Editing an antibody Fv against an HPr domain-containing protein from Eubacteriales

Target sequence (residues cited without a prefix): MIVKDIEVQVSDNGAHLIAMLVQLASQFKSKINIKKQDKMVNAKSIMGMMAIGLTPGQNIEVNIEGEDETAAAESIENYLHGSK

Starting Fv (heavy chain H: and light chain L:, each numbered sequentially): VH: QVQLVQSGAELKKPGSSVKVSCKASGYTSDEVLFNWVKQAPGQGLEWIGRIYSGNDDTHYNQDFKDKATLTVDKSTNTAYMELSSLRSEDTAVYYCARLNDQLKVDWGQGTLVTVSS VL: DIQMTQSPSTLSASVGDRVTITCKASENVLYFLSWYQQKPGKAPKLLIYGATSLETGVPSRFSGSGSGTDFTLTISSLQPDDFATYYCGQILNVPMTFGQGTKVEVK

The predicted pose of the binder on its target:
């Protein structure tokens, strides 16, 4: 299980950010959860991600567990840090 | 059969409050993203806010944040919208709607709230 | 807030006509656009979700196209049951917003 605290640095608007993150998370077999404050949602669920919301400058906790957890964590962190 | 069933019509006096219910049934998931929408007589659709029954996350349209209060009872899968300090301009049909992960939207039948002296 | 602008506001048509309704978003909403039909005294009914996907039970004469900011609902051959008001709605951003509606009425 990988747990990372990540600052959202991607410059996309929050809605675009959520759509892209759900698409990215869905490419991996690992369980991926986003925790913000005391609330945790499945990063593969558009309902849950829209409910919690994300904006640039926020700090979030990403919990990743599965056989491809290392690749998933790297891909998600790179996206949220805006390295593309 | 998936359904959203709302409580019945309400006739209210100015200054009072009303609580409208929306019960979700027939869904495969216990968790529902409830949305509330206002339609004043002869008018279009105006989004009030939403509440996620999975964790009670709530978002309001800024125009309604001092008017509407959204709650959910996960044990009965029922959402509630309370409208406070009712005025004549609050007269409308109020819909609940569910958004799912496939981007489909299901609507309740609507609840007419009439505010008159 | 994302403004949704429908055209036209009112459309007079005859049975058999091809009907086209457009919806323009003030910002990119990707494919997070729905089309609804509403008849007097009834709740809105989902026709199209994800900009282009036809809801179960909706006749195939209805189709949706577009993405981003420009969307179109088409009725290929208008039927008597299709006289109604149509709304587009974006479901991506808070607040969720709707077009002002398009009334399709008997010519």
């Amino acid at each position: 299980m990988i747990v990372k605290d990540i600052e959202v640095q991607v410059s996309d608007n929050g809605a675009h950010l959520i759509a892209m993150l759900v698409q990215l998370a869905s490419q991996f077999k690992s369980k991926i959860n986003i925790k913000k404050q005391d609330k945790m949602v499945n990063a593969k669920s558009i309902m849950g991600m829209m409910a919690i919301g994300l904006t640039p400058g926020q700090n979030i906790e990403v919990n990743i567990e599965g056989e491809d957890e290392t690749a998933a964590a790297e891909s998600i962190e790179n996206y949220l840090h805006g390295s593309k | 059969q998936v359904q959203l069933v709302q409580s019945g019509a309400e006739l209210k006096k100015p200054g009072s409050s009303v609580k409208v219910s929306c019960k979700a049934s027939g869904y495969t998931s216990d968790e529902v993203l409830f949305n509330w929408v206002k339609q004043a007589p002869g008018q279009g659709l105006e989004w009030i806010g939403r509440i996620y029954s999975g964790n009670d996350d709530t978002h309001y349209n800024q125009d309604f944040k001092d008017k509407a209060t959204l709650t959910v009872d996960k044990s009965t899968n029922t959402a509630y919208m309370e409208l406070s300090s009712l005025r004549s301009e609050d007269t409308a049909v109020y819909y609940c709607a569910r958004l799912n992960d496939q981007l489909k939207v299901d609507w309740g039948q609507g609840t007419l709230v009439t505010v008159s002296s | 807030d994302i403004q949704m602008t429908q055209s036209p506001s009112t459309l007079s048509a005859s049975v058999g006509d091809r009907v086209t309704i457009t919806c323009k978003a003030s910002e990119n909403v990707l494919y997070f656009l729905s089309w609804y039909q509403q008849k007097p005294g009834k709740a809105p009914k989902l026709l199209i979700y994800g900009a282009t996907s036809l809801e179960t039970g909706v006749p195939s004469r209805f189709s949706g196209s577009g993405s981003g900011t420009d969307f179109t609902l088409t009725i290929s051959s208008l039927q008597p049951d299709d006289f109604a008001t149509y709304y587009c709605g974006q479901i991506l951003n808070v607040p969720m917003t709707f077009g002002q509606g398009t009334k399709v009425e008997v010519k």

All structures and effects on binding below were computed predictions, not measurements.

Step 1. H:E31D and H:D57E were made in the starting design. H:E31, in CDR-H1, had only grazed M47, while H:D57, in CDR-H2, had lain against K39 and A51 and formed a salt bridge with K39. Introduced together, the edits produced a gain in predicted binding, and both entered the baseline. H:D31 still grazed M47, and H:E57 kept the salt bridge and the A51 contact. The longer glutamate may have reached the lysine more comfortably, but the contacts did not explain the gain, and neither edit was tested alone.

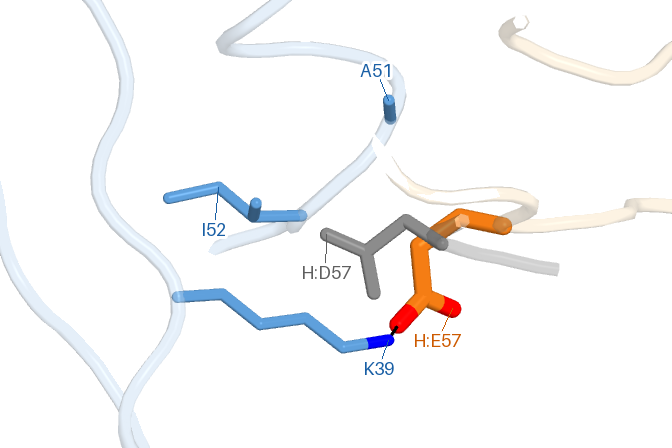
H:D57E beside K39, A51 and I52, with the old side chain in gray, the new one in orange and target residues in blue. Each close-up shows one of several predicted models, with close polar atoms joined by dashes; the text counts only contacts that most of the models share.

Step 2. H:D101H was paired with L:N28S. H:D101, in CDR-H3, had nestled against S45, I46 and M47, hydrogen bonding to S45 and to the backbone of I46 and M47. L:N28, in CDR-L1, had touched H16 and made a backbone hydrogen bond to it. Scoring placed the pair far below the baseline in predicted binding, and it was dropped. The variant could not be placed reliably on the target. A small carboxylate suits exposed backbone NH groups at the start of a helix, and histidine probably could not fill that role, although L:N28S may also have contributed.

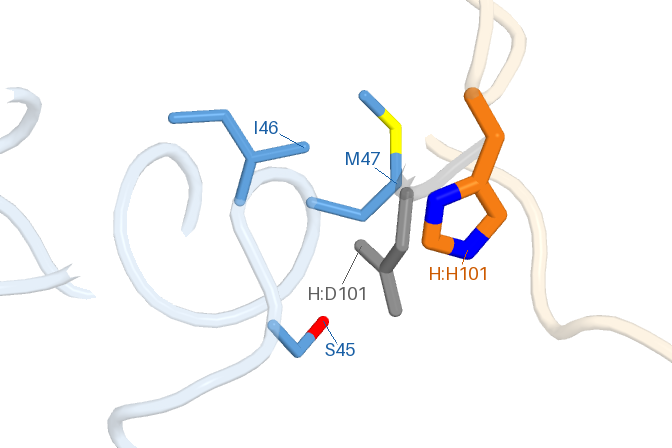
H:D101H with target residues S45, I46 and M47.

Step 3. H:L33I was combined with H:R50Y. H:L33, in CDR-H1, had rested on M47, and H:R50, in CDR-H2, had contacted M50 and hydrogen bonded to its backbone. The combination appeared highly detrimental to modelled binding and was not kept. No dependable complex emerged, so there were no new contacts to inspect. Either the branching of isoleucine close to the backbone or the rigid tyrosine ring could have fitted poorly beside the methionines.

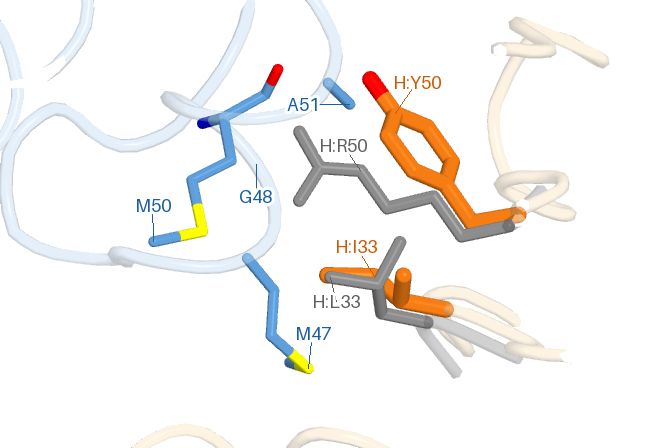
H:R50Y and H:L33I overlaid on the earlier design's pose, with M47, G48, M50 and A51.

Step 4. The edits were H:Y52F and H:D101V. H:Y52, in CDR-H2, had covered M47, G48 and A51, and H:D101 had supplied the hydrogen bonds to S45, I46 and M47. Added to the baseline, they produced a large loss in predicted binding and were discarded. The binding geometry was left uncertain. Valine has no side-chain hydrogen bond acceptor, which made it the likelier cause on chemical grounds, though this step did not separate the edits.

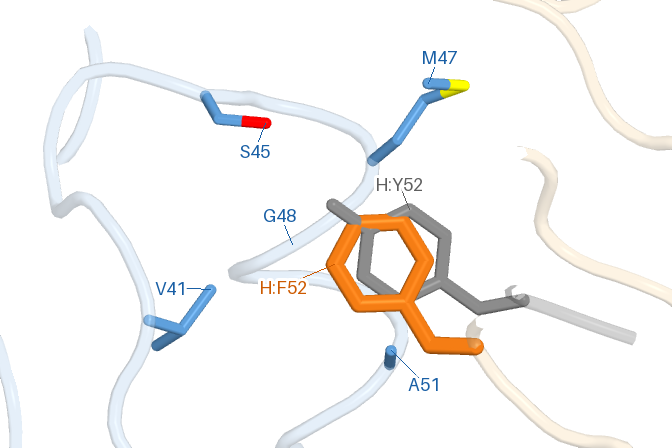
H:Y52F among V41, S45, M47, G48 and A51.

Step 5. H:N55Y was tried with H:D101L. H:N55, in CDR-H2, had made only glancing contact with K39, V41, A51 and I52, whereas H:D101 had been hydrogen bonded to the S45 to M47 stretch. The prediction put this variant far below the baseline, which stood. Again no trustworthy pose was found. Leucine is close to aspartate in shape but lacks its polar oxygens, so lost hydrogen bonds were a plausible cause, as was crowding by the new tyrosine.

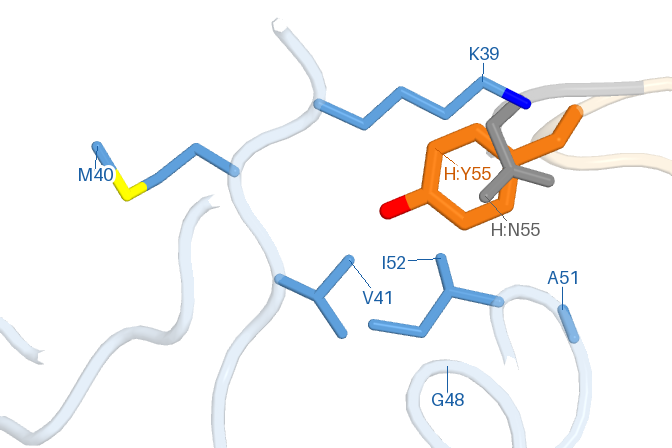
H:N55Y near K39, M40, V41, G48, A51 and I52.

Step 6. H:N55L alone replaced the asparagine that had skimmed K39, V41, A51 and I52. It appeared strongly beneficial to predicted binding and was carried forward. H:L55 now packed against all of those residues. Their side chains, including the hydrocarbon stem of K39, form a largely nonpolar patch, which leucine probably matched better than a polar amide had.

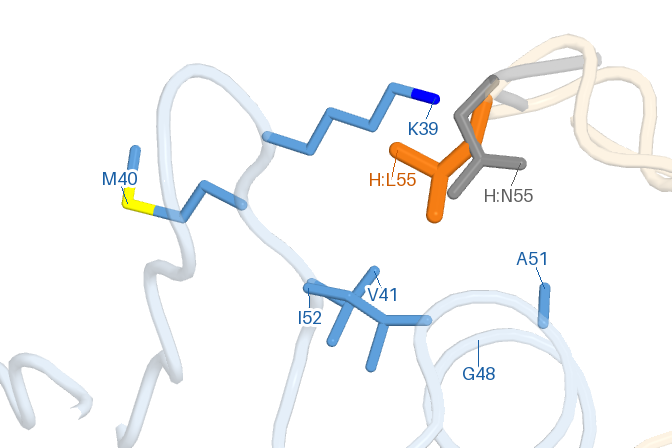
H:N55L near K39, M40, V41, G48, A51 and I52.

Step 7. H:Y52F alone removed the hydroxyl from the ring lying over M47, G48 and A51. Introduced into the baseline, it produced essentially no net change in computed binding and was not adopted. H:F52 kept the same contacts, suggesting that the ring did the work and the hydroxyl added little. This also pointed toward H:D101V as the source of the loss in step 4.

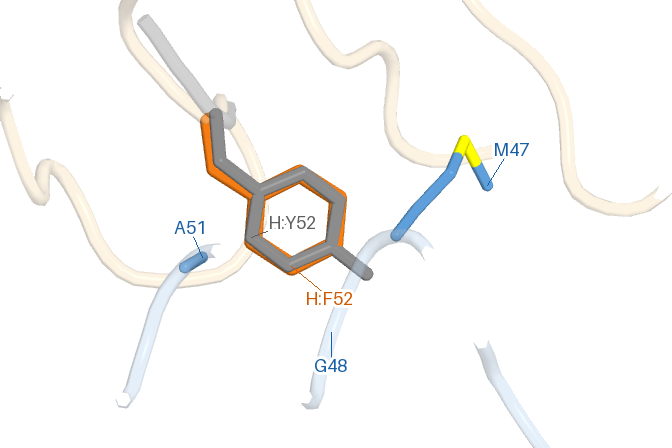
H:Y52F with M47, G48 and A51.

Step 8. H:L33F was made together with H:Y52F. H:L33 had touched only M47, and H:Y52 had covered M47, G48 and A51. Scoring placed the pair above the baseline in predicted binding, and both edits were kept. H:F33 reached M50 and A51 as well as M47, while H:F52 retained the tyrosine's contacts. Nearby, H:D31 settled against S45, H:L99 met M47, and H:H59 gained a hydrogen bond to the A51 backbone. In exchange, H:R50 lost its hydrogen bond to M50, and H:L55 eased away from A51 and I52. Since H:Y52F alone had been neutral, the gain probably came from the larger ring at H:33 covering more of the nonpolar helix face, at least alongside H:F52.

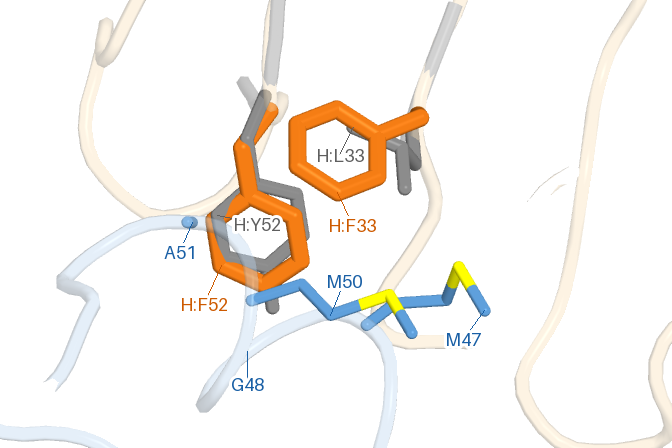
H:Y52F and H:L33F with M47, G48, M50 and A51.

Step 9. H:R50Y alone replaced an arginine that by now only brushed M50. It appeared severely detrimental to predicted binding and was rejected. The variant had no reliable placement on the target. The arginine's faint contact did not explain so large a loss. It may have supported the neighboring binder residues, or tyrosine may not have fitted among them. The same edit could therefore have accounted for the loss in step 3.

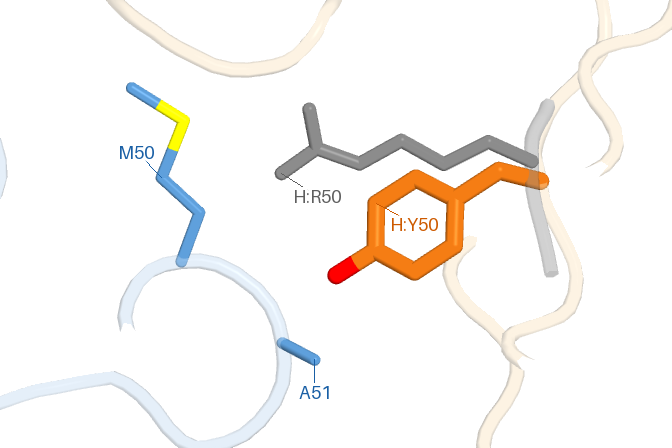
H:R50Y superimposed on the earlier design's pose, with M50 and A51.

Step 10. H:D31N was paired with L:L30P. H:D31 had sat against S45, and L:L30, in CDR-L1, against H16. In the baseline, these edits produced a large loss in modelled binding and were left behind. H:N31 only grazed S45 and M47, L:P30 scarcely reached H16, and L:N28 no longer packed against H16. Proline may have reshaped CDR-L1, but removing the charge at H:31 could also have mattered.

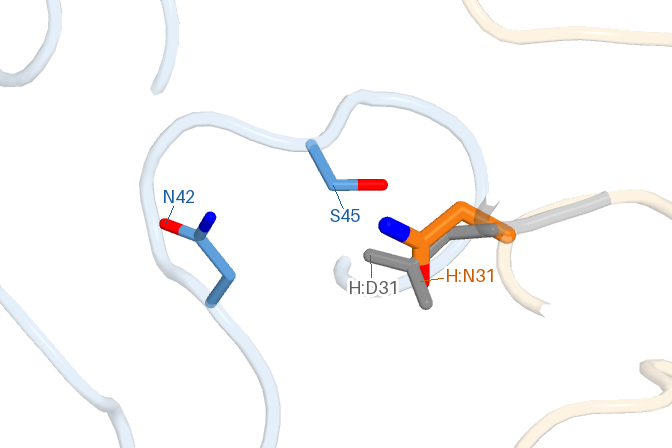
H:D31N beside N42 and S45.

Step 11. The edits were H:L103T and L:N28Y. H:L103, in CDR-H3, had lightly touched I46 and M47, and L:N28 had held H16 through packing and a backbone hydrogen bond. Computed binding fell below that of the baseline, so neither was retained. H:T103 grazed only M47, L:Y28 found no consistent partner on the target, and H:D101 lost its packing against M47. The cost plausibly came from releasing H16, from weaker nonpolar support within CDR-H3, or from both.

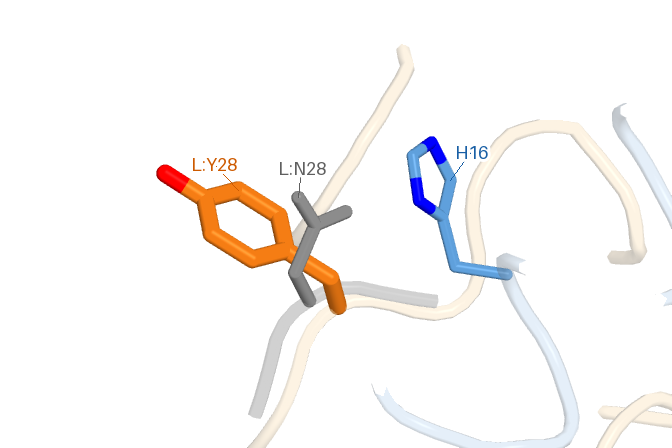
L:N28Y with target residue H16.

Step 12. L:L30F and L:F32W enlarged two CDR-L1 side chains. L:L30 had leaned on H16, and L:F32 on A19, I46 and M50. The pair appeared very harmful to predicted binding and was dropped. Both new rings kept their predecessors' partners, yet L:N28 lost its packing and its backbone hydrogen bond with H16. The added bulk may have displaced that part of the loop, a cost visible only at an unedited neighbor.

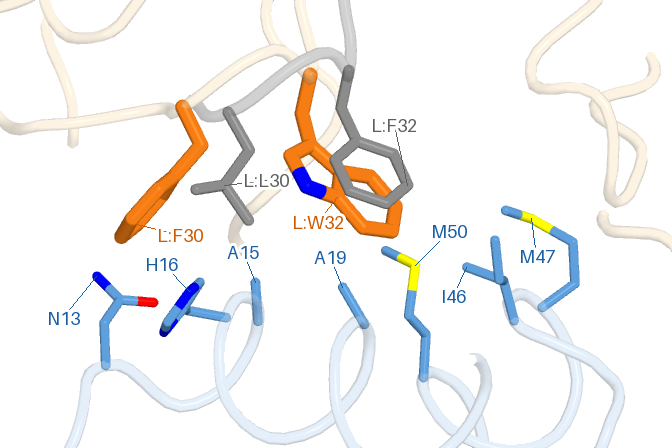
L:F32W and L:L30F with N13, A15, H16, A19, I46, M47 and M50.

Step 13. H:L103V was combined with L:L30Y. H:L103 had been at the fringe of I46 and M47, and L:L30 had rested on H16. Introduced into the baseline, they produced a loss in expected binding and were not kept. H:V103 brushed only M47, and L:Y30 still contacted H16. As in step 11, a smaller residue at H:103 came with lost packing between H:D101 and M47. As in step 12, a ring at L:30 came with L:N28 letting go of H16. These repeats suggested that both leucines helped position their neighbors, though neither was changed alone.

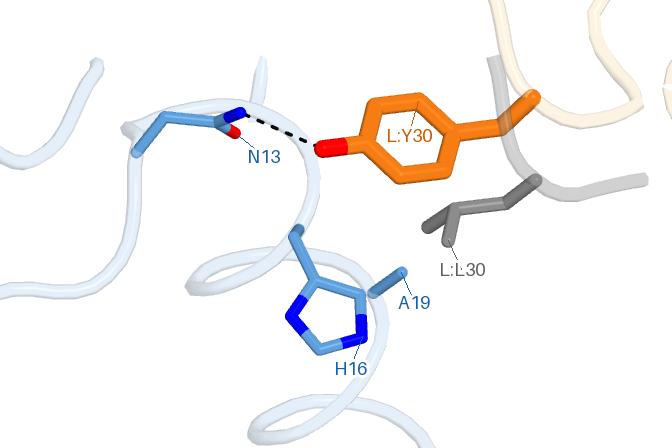
L:L30Y near N13, H16 and A19.

Step 14. H:R50V was tried with L:F32V. H:R50 had been in marginal contact with M50, while L:F32 had spanned A19, I46 and M50. Scoring placed the variant's predicted binding far below the baseline, which was unchanged. No credible pose was obtained. Valine was probably too short to span the patch under L:F32, and any structural support from the arginine would also have gone. The two effects could not be separated.

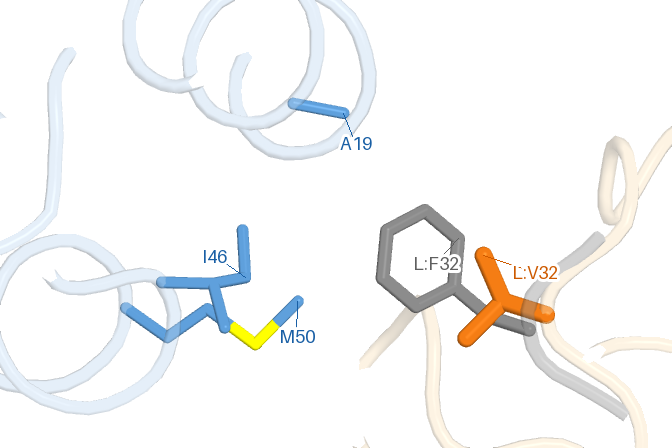
L:F32V overlaid on the earlier design's pose, with A19, I46 and M50.

Step 15. L:N28D was paired with L:L92I. L:N28 had packed against H16 and made a backbone hydrogen bond to it, and L:L92, in CDR-L3, had touched A15. The pair appeared detrimental to computed binding and was not adopted. L:D28 made its backbone hydrogen bond to N13 instead, and L:I92 reached M50 as well as A15. Across the interface, H:D31 shifted from S45 to M47, H:E57 left A51, and H:D101 lost its hydrogen bond to S45. The Fv may have shifted as a whole, giving up more than the new contacts returned.

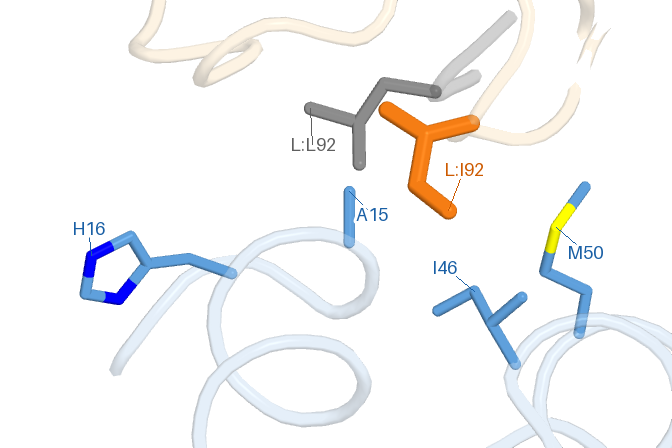
L:L92I with A15, H16, I46 and M50.

The best design was the baseline set in step 8, carrying H:E31D, H:L33F, H:Y52F, H:N55L and H:D57E. Its interface was modelled with confidence, and its predicted binding was far better than that of the starting Fv.

Final Fv: VH: QVQLVQSGAELKKPGSSVKVSCKASGYTSDDVFFNWVKQAPGQGLEWIGRIFSGLDETHYNQDFKDKATLTVDKSTNTAYMELSSLRSEDTAVYYCARLNDQLKVDWGQGTLVTVSS VL: DIQMTQSPSTLSASVGDRVTITCKASENVLYFLSWYQQKPGKAPKLLIYGATSLETGVPSRFSGSGSGTDFTLTISSLQPDDFATYYCGQILNVPMTFGQGTKVEVK

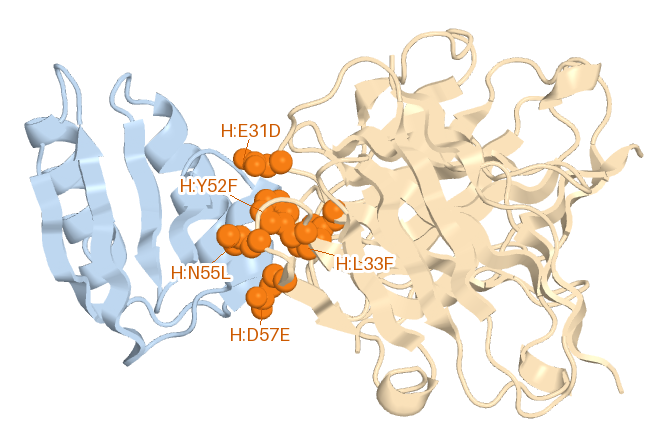
The whole final complex, with the target in pale blue, the binder in pale orange and side chains that differ from the start as orange spheres.

Overall, the predictions favored nonpolar cover over the target's I46 to I52 helix, with polar anchors at its edges. That meant phenylalanine at H:33 and either phenylalanine or tyrosine at H:52 over M47 and A51, with H:L99 also on M47, L:F32 across A19, I46 and M50, and L:L92 on A15. Leucine at H:55, beside K39 and V41, gave the clearest gain from a single edit. The favored anchors were aspartate at H:101 for S45 and the adjoining backbone, an acidic side chain at H:57 for K39, histidine at H:59 for the A51 backbone, and asparagine at L:28, with L:L30 alongside, for H16.

The predictions disfavored tyrosine at H:50, even where the arginine hardly met the target, and every variant that replaced H:D101 or L:N28. They also went against proline or aromatic rings at L:30, valine or tryptophan at L:32, and smaller side chains at H:103. Apart from H:R50Y, these cautions came from paired edits, so they apply less certainly to any one position.